# Editing a minibinder against the immunity protein Imm6

Imm6 is an immunity protein from bacteria of the family Lachnospiraceae, and the sequence used here may be a single domain of it. The binding site was mostly helical, with acidic side chains surrounding a hydrophobic patch.

Target sequence: MFHKRELRRMADQIELQKIHHCLRIIENIKKQIGDEDAVCYVEKAMDLTRKWLNDKTDVSQKLYDLLDDEECSLTLYQESEKDECVIEVWNCIIDAVAYICRKIYEEQGADYFPEPIELVDEDTYSRLIAGYEKCMKQ

Starting binder, 73 residues: MLSEREKIRAILIRAIRRAEGKRLGIDPEEVDFDDSISDEELYRLIRRLIKEHPKEFSRYGYVLAQLGYRLVR

Predicted structure:
């Protein structure tokens, strides 16, 4: 039986591995979007995530802004998309970014989340894995 | 315990009530809004509100995407 401290370290490692997995998923499917400006926006989210992984800079609000900003955002790109195959790619990407965003908020000790991020949980991760499998078969 | 669908709906309906309550100067809970609105009608309403009032509603783009995903089934 592990001590409470060791169980926390193992859980932290598992969550970190999930964040790395989200980045690999986005990297593998982002080119299916086709729109260079949209891909650039996806790459901004990936770069923010890598920054946090490297030095723990709190990027949670910036990630949320990329997800749902009023002028330009990942969900606005997704909403304007008409190709069903590309919509599946977007669904997977926005779930991955939302999952990463939620985990960074949690790791930074946030007292509160944006309401949309409160929706994000481990079912979100399971769903994005299933979506990734679909995208790889397209 | 609320289902994921009920959580999605609750977030979006609260957003509508807060915006309308602010506009009318009343408590969001006093706003006359039909909480039994269908998922499809709620989706169309929020989509319109994001376009017309982006400062207030763009923050719900992810939740709208989750509602839309359930409608395409």

The binder's helix 1 lay against target Glu115, Leu119 and Arg127, and its helix 2 reached target Glu79. A loop passed target Tyr64, Asp68 and Glu70 and led into helix 3, which covered the hydrophobic patch around target Ile94, Ala98 and Pro116.

Each step edited the parent sequence, meaning the best binder up to that point, and was compared with it. All structures and changes in binding described here were computed, not measured.

## The core of helix 3

The first step was Gly61→Arg, at the start of helix 3, where the binder's glycine only grazed target Asp68 and Thr75. The edit was predicted to be strongly deleterious and was dropped. The variant could not be placed reliably on the target, perhaps because a long side chain crowded a spot where the backbones came close.

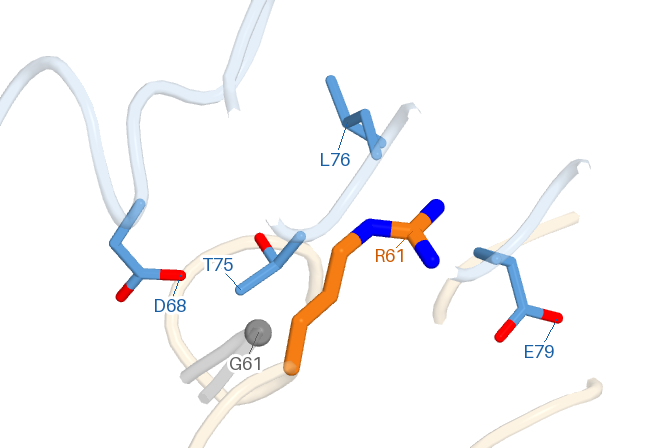
Gly61→Arg near target Asp68, Thr75, Leu76 and Glu79, with the old side chain in gray, the new one in orange and target residues in blue. Dashes in these pictures mark polar contacts in a single prediction; the description keeps to bonds found in a majority of the models.

Next came Gln66→Arg. The binder's glutamine, further along helix 3, hydrogen-bonded to target Asp95 and Arg127. This edit was predicted to be beneficial and entered the parent sequence. The arginine formed a salt bridge with Asp95 and rested against target Leu119 and Arg127, while binder Gly61 gained a backbone hydrogen bond to target Asp68. These gains apparently outweighed the repulsion between the neighboring arginines.

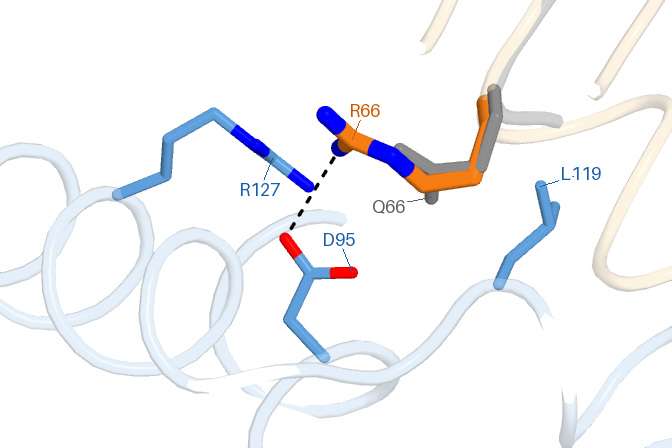
Gln66→Arg with target Asp95, Leu119 and Arg127.

Gly61→Arg was then tried on the new parent, in which the glycine's backbone bonded to target Asp68. The prediction was deleterious, so glycine stayed. Arg61 lay against target Thr75 and Leu76 and formed a salt bridge with Glu79, and binder Arg66 gained a hydrogen bond to target Thr124. The bond from position 61 to Asp68 was gone, however, suggesting that a close backbone fit mattered more than an added charge pair.

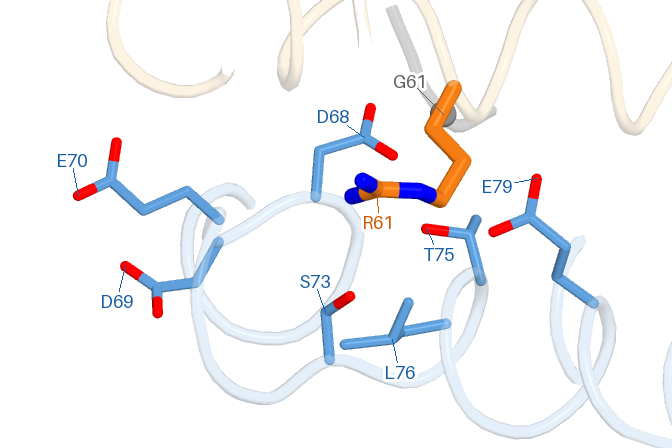
Gly61→Arg with target Asp68, Asp69, Glu70, Ser73, Thr75, Leu76 and Glu79.

## The loop and the start of helix 1

Ser58→Thr + Tyr60→Ala changed the binder's loop. Ser58 hydrogen-bonded to the backbone of target Asp68 and touched Glu70, while Tyr60 hydrogen-bonded to target Glu115. Together, the edits were predicted to be strongly deleterious and were discarded. No dependable binding arrangement emerged. Alanine could not replace the tyrosine's hydrogen bond, and threonine's branch may have strained the loop, but neither edit was tested alone.

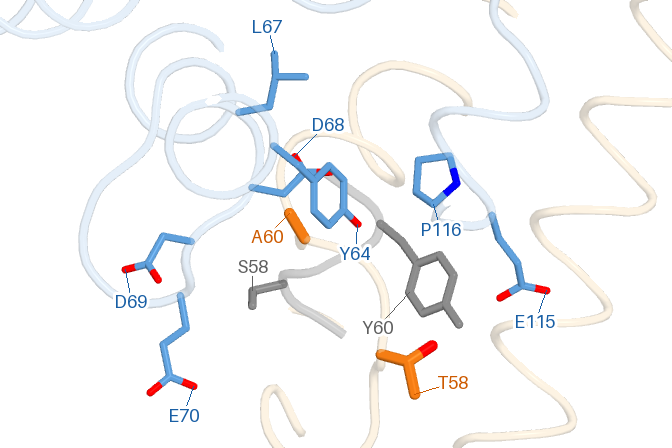
Ser58→Thr + Tyr60→Ala, laid onto the parent's pose, with target Tyr64, Leu67, Asp68, Asp69, Glu70, Glu115 and Pro116.

Glu4→Lys reversed a charge in helix 1, where the binder's glutamate formed a salt bridge with target Arg127. A strongly deleterious effect was predicted, and the parent was kept. The lysine touched target Leu119 and paired with Asp121 instead. The new salt bridge was seemingly a poor substitute for the one to Arg127.

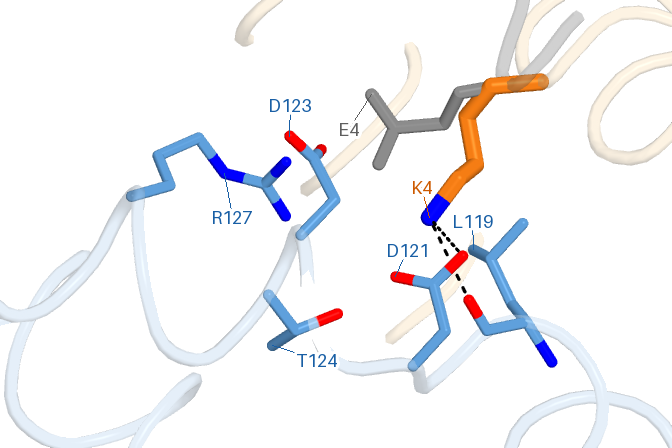
Glu4→Lys with target Leu119, Asp121, Asp123, Thr124 and Arg127.

Back in the loop, Arg59→Met replaced a residue whose backbone hydrogen-bonded to target Tyr64. The swap was predicted to be strongly deleterious and was rejected. The variant's position on the target was uncertain. The contacts did not explain this, since methionine has the same backbone groups, though losing a positive charge near an acidic surface may have contributed.

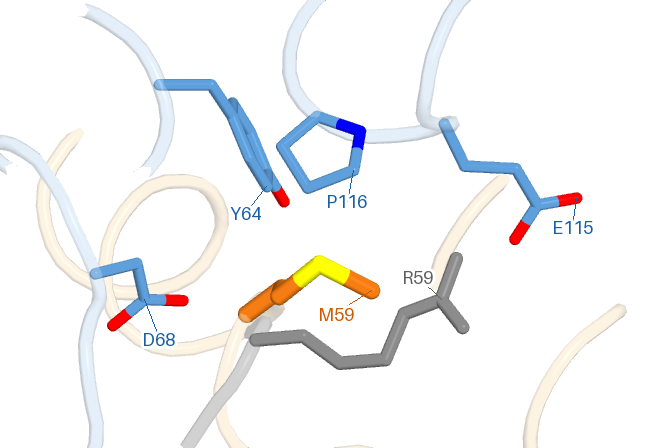
Arg59→Met with target Tyr64, Asp68, Glu115 and Pro116.

## Where helices 1 and 3 met the target

The following step combined Val63→Ala + Arg73→Gln. Val63, in helix 3, sat against target Pro116 and Leu119, whereas Arg73, the binder's last residue, had no lasting partner. The pair was predicted to be beneficial, and both edits were carried forward. Ala63 touched only Pro116, and Gln73 stayed free of steady contacts. Alanine may have fitted more easily or steadied the helix, but the gain could not be assigned to either edit.

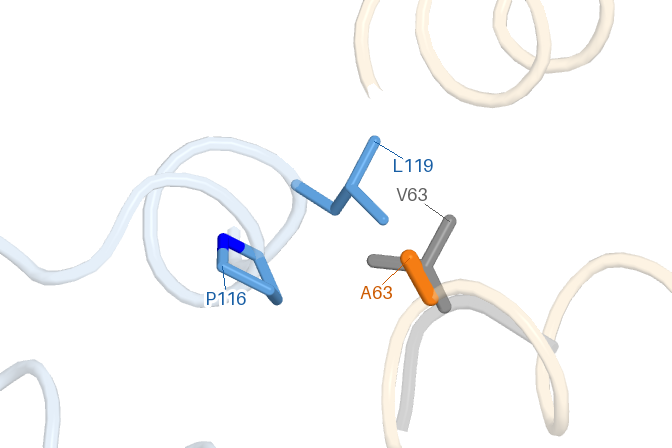
Val63→Ala with target Pro116 and Leu119.

Ala65→Ser added a hydroxyl to a helix 3 residue that just brushed target Thr75 and Gln78. It was predicted to be neutral, and the parent sequence kept alanine. The serine hydrogen-bonded to Gln78, and binder Tyr62 gained contact with target Leu119. The new bond may only have repaid the cost of taking those polar groups out of water.

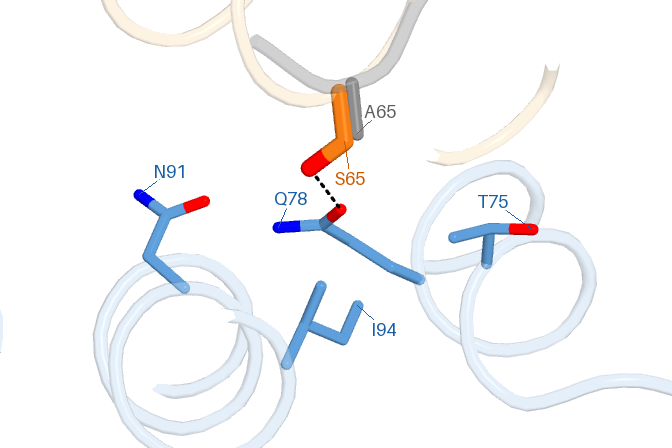
Ala65→Ser with target Thr75, Gln78, Asn91 and Ile94.

Arg14→Lys + Ala63→Ser involved both helices. Binder Arg14 formed a salt bridge with target Glu115, and Ala63 rested on target Pro116. The combination was predicted to be strongly deleterious and went no further. It yielded no trustworthy model of the complex. Lysine might have lacked arginine's hydrogen-bonding geometry, or serine might have been too polar beside the proline; the step could not separate these possibilities.

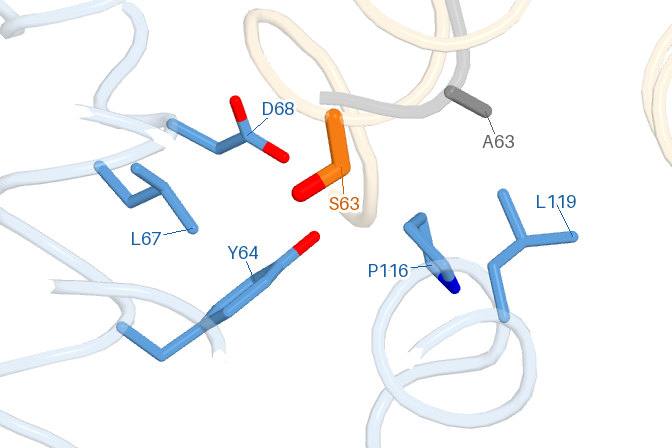
Ala63→Ser, laid onto the parent's pose, with target Tyr64, Leu67, Asp68, Pro116 and Leu119.

With Glu4→Asn, the helix 1 partner of target Arg127 became shorter and uncharged. The predicted effect was strongly deleterious, so glutamate remained. Asn4 held no steady contact, and binder Arg47 and Ala63 lost their packing against target Glu79 and Pro116, respectively. Those distant losses suggested that the Glu4 salt bridge helped seat the whole binder.

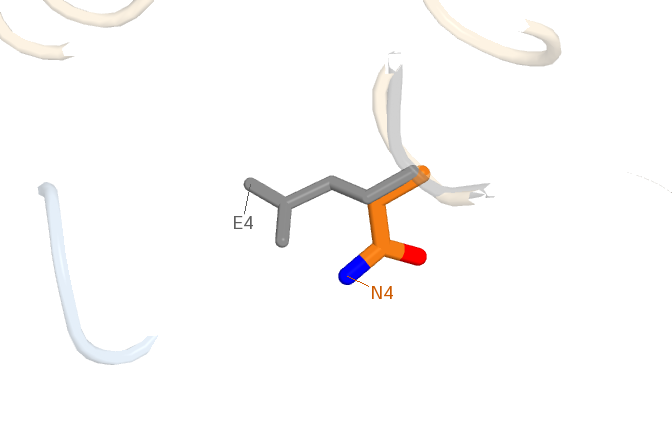
Glu4→Asn, with the old binder laid onto the new pose and no target residue close enough to be drawn.

## Around target Asp68 and the hydrophobic patch

Gly61→Arg returned, now in the parent carrying Ala63 and Gln73, where the glycine still bonded through its backbone to target Asp68. Here it was predicted to be strongly deleterious and was set aside. The arginine hydrogen-bonded to the backbone of target Asp69, touched Thr75 and Leu76, and paired with Glu79. Yet the Asp68 bond disappeared, as did the packing of binder Arg47 against Glu79, consistent with a bulky residue disturbing its surroundings.

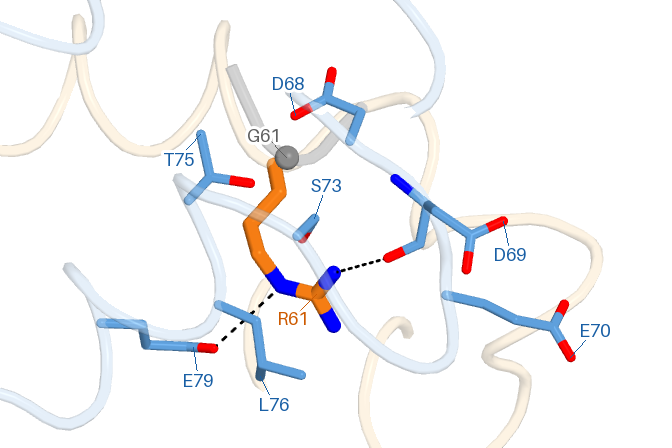
Gly61→Arg with target Asp68, Asp69, Glu70, Ser73, Thr75, Leu76 and Glu79.

Tyr62→Phe removed a single hydroxyl from helix 3. The tyrosine nestled among target Leu67, Ile94, Ala98, Pro116 and Val120, with its side chain hydrogen-bonded to Asp95 and its backbone to Asp68. This small change was predicted to be strongly deleterious and was not kept. Phenylalanine preserved the backbone bond and most of the packing, trading Leu67 for Leu119, but lost the bond to Asp95. Binder Arg66 also came away from Leu119. The hydroxyl probably anchored the ring and satisfied Asp95 at the pocket's edge.

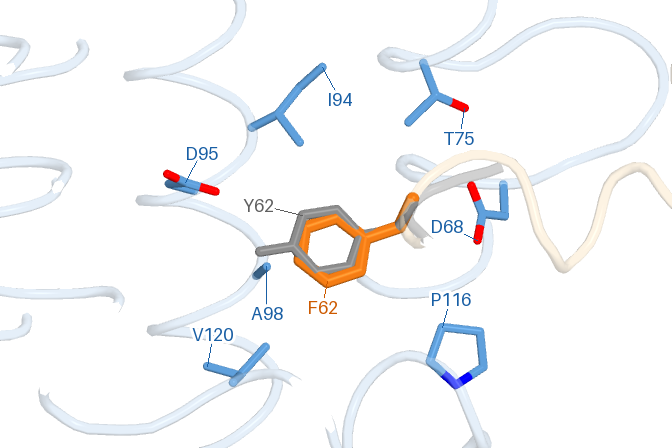
Tyr62→Phe with target Asp68, Thr75, Ile94, Asp95, Ala98, Pro116 and Val120.

Gly61→Arg + Tyr62→Phe then altered both of the binder residues whose backbones bonded to target Asp68, including the ring in the hydrophobic pocket. The prediction was strongly deleterious, and the parent stood. No convincing placement was found for the variant. Each edit had been unfavorable alone, and neither appeared to compensate for the other.

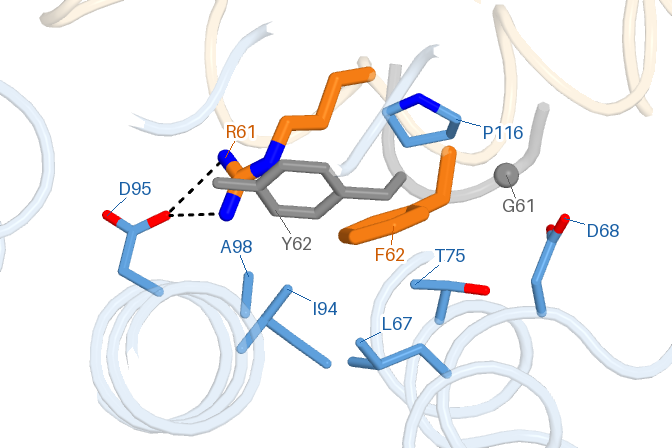
Gly61→Arg + Tyr62→Phe with target Leu67, Asp68, Thr75, Ile94, Asp95, Ala98 and Pro116.

## Around target Asn91 and Arg127

Tyr69→Lys replaced a ring late in helix 3 that leaned on target Asn91. The edit was predicted to be strongly deleterious and was abandoned. How the variant would sit on the target was unclear. A slender, flexible lysine may have been unable to cover the surface that the flat ring had occupied.

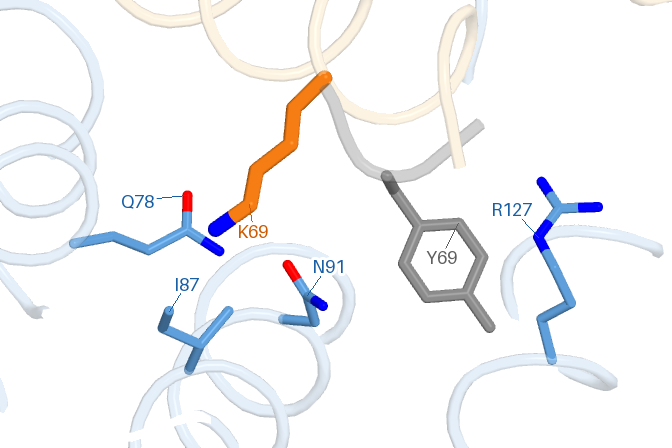
Tyr69→Lys, laid onto the parent's pose, with target Gln78, Ile87, Asn91 and Arg127.

In Ala65→Leu + Tyr69→Thr, the alanine near target Thr75 and Gln78 grew, while the tyrosine against target Asn91 shrank. This pair was predicted to be strongly deleterious, leaving the parent unchanged. The complex could not be modelled with confidence. Crowding by leucine and loss of the ring's surface were both plausible causes, but neither was isolated.

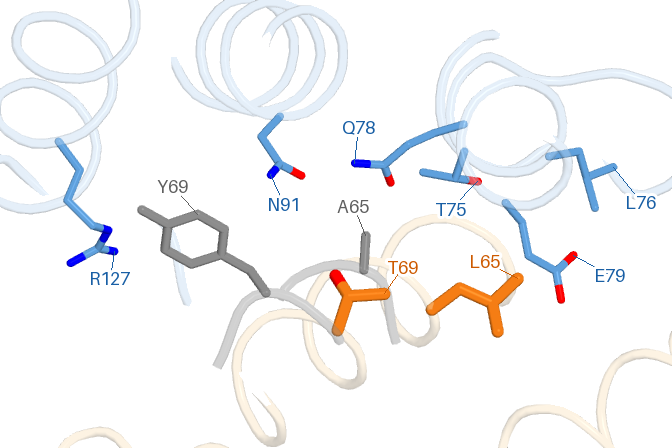
Ala65→Leu + Tyr69→Thr, laid onto the parent's pose, with target Thr75, Leu76, Gln78, Glu79, Asn91 and Arg127.

Val72→Ser changed a residue at the end of helix 3 that made no persistent contact with the target. A beneficial effect was predicted, and serine joined the parent sequence. It found no steady partner either, so the contacts offered no explanation. A polar residue may simply have suited this end of the helix better.

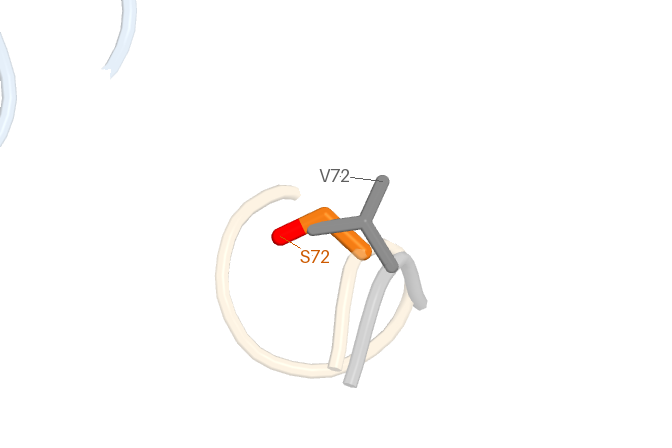
Val72→Ser, with no target residue close enough to be drawn.

Tyr69→Arg was tried on that parent, whose tyrosine lay against target Asn91 and Arg127. The exchange was predicted to be neutral, so tyrosine was retained. Arginine kept the packing with Asn91, hydrogen-bonded to it and formed a salt bridge with target Asp95, but gave up the Arg127 contact. Its flat guanidinium group may have stood in for the ring in a way lysine could not, although the two were tried on different parents.

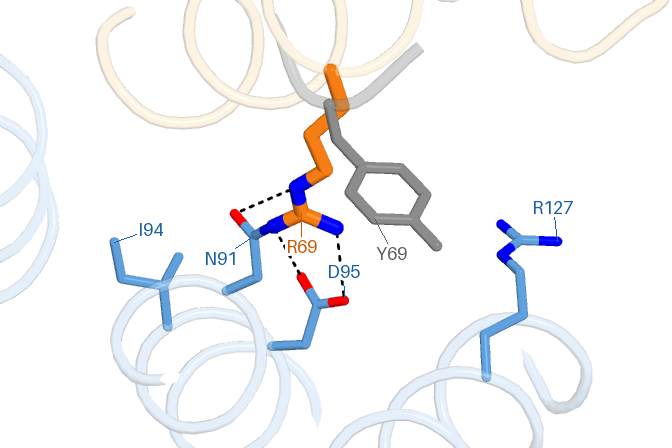
Tyr69→Arg with target Asn91, Ile94, Asp95 and Arg127.

Glu4→Arg put an arginine in place of the helix 1 glutamate paired with target Arg127. It was predicted to be strongly deleterious and was not adopted. Arg4 hydrogen-bonded to the backbone of target Leu119 but pressed against the like-charged Arg127, and the binder shifted. Binder Ser58, Gly61 and Arg66 lost their hydrogen bonds to target Glu70, Asp68 and Leu119, respectively. As with lysine and asparagine, the missing salt bridge to Arg127 was the likely problem, here compounded by repulsion.

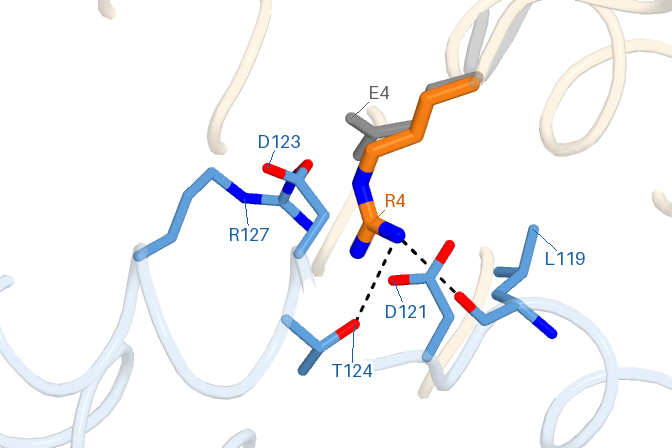
Glu4→Arg with target Leu119, Asp121, Asp123, Thr124 and Arg127.

## The final interface

The best design carried Val63→Ala + Gln66→Arg + Val72→Ser + Arg73→Gln. It was predicted to bind far better than the starting design, and its interface was modelled with confidence.

Final binder: MLSEREKIRAILIRAIRRAEGKRLGIDPEEVDFDDSISDEELYRLIRRLIKEHPKEFSRYGYALARLGYRLSQ

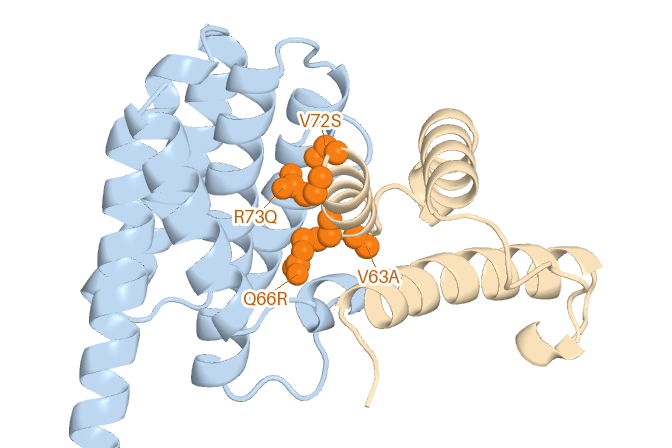
The whole final complex, with the target in pale blue, the binder in pale orange and the side chains that differ from the start as orange spheres.

At the center, the predictions favored binder Tyr62, with its ring among target Ile94, Ala98, Pro116 and Val120 and its hydroxyl on Asp95. Beside it, they favored glycine at 61, whose backbone bonded to target Asp68. Arginine was preferred to glutamine at 66, although in the final model it held target Leu119 and no longer showed the Asp95 salt bridge. Position 69 accepted a large side chain with a flat group, tyrosine or arginine, against target Asn91.

Around that center, the predictions favored glutamate at binder position 4, facing target Arg127, and an unchanged Ser58, Arg59 and Tyr60 loop. Binder Arg14 and Arg18 paired with target Glu115, Ile8 and Ile11 covered target Leu119, and Tyr43 and Arg47 held target Glu79, though none was tested alone. Small residues suited binder positions 63 and 65, and polar ones suited 72 and 73, with the evidence for 63 and 73 coming only from paired edits.

The predictions argued against arginine at 61, removing the hydroxyl at 62, losing the negative charge at 4, methionine at 59 and lysine at 69. Acidic as this site was, they favored added positive charge only where it preserved the existing anchors.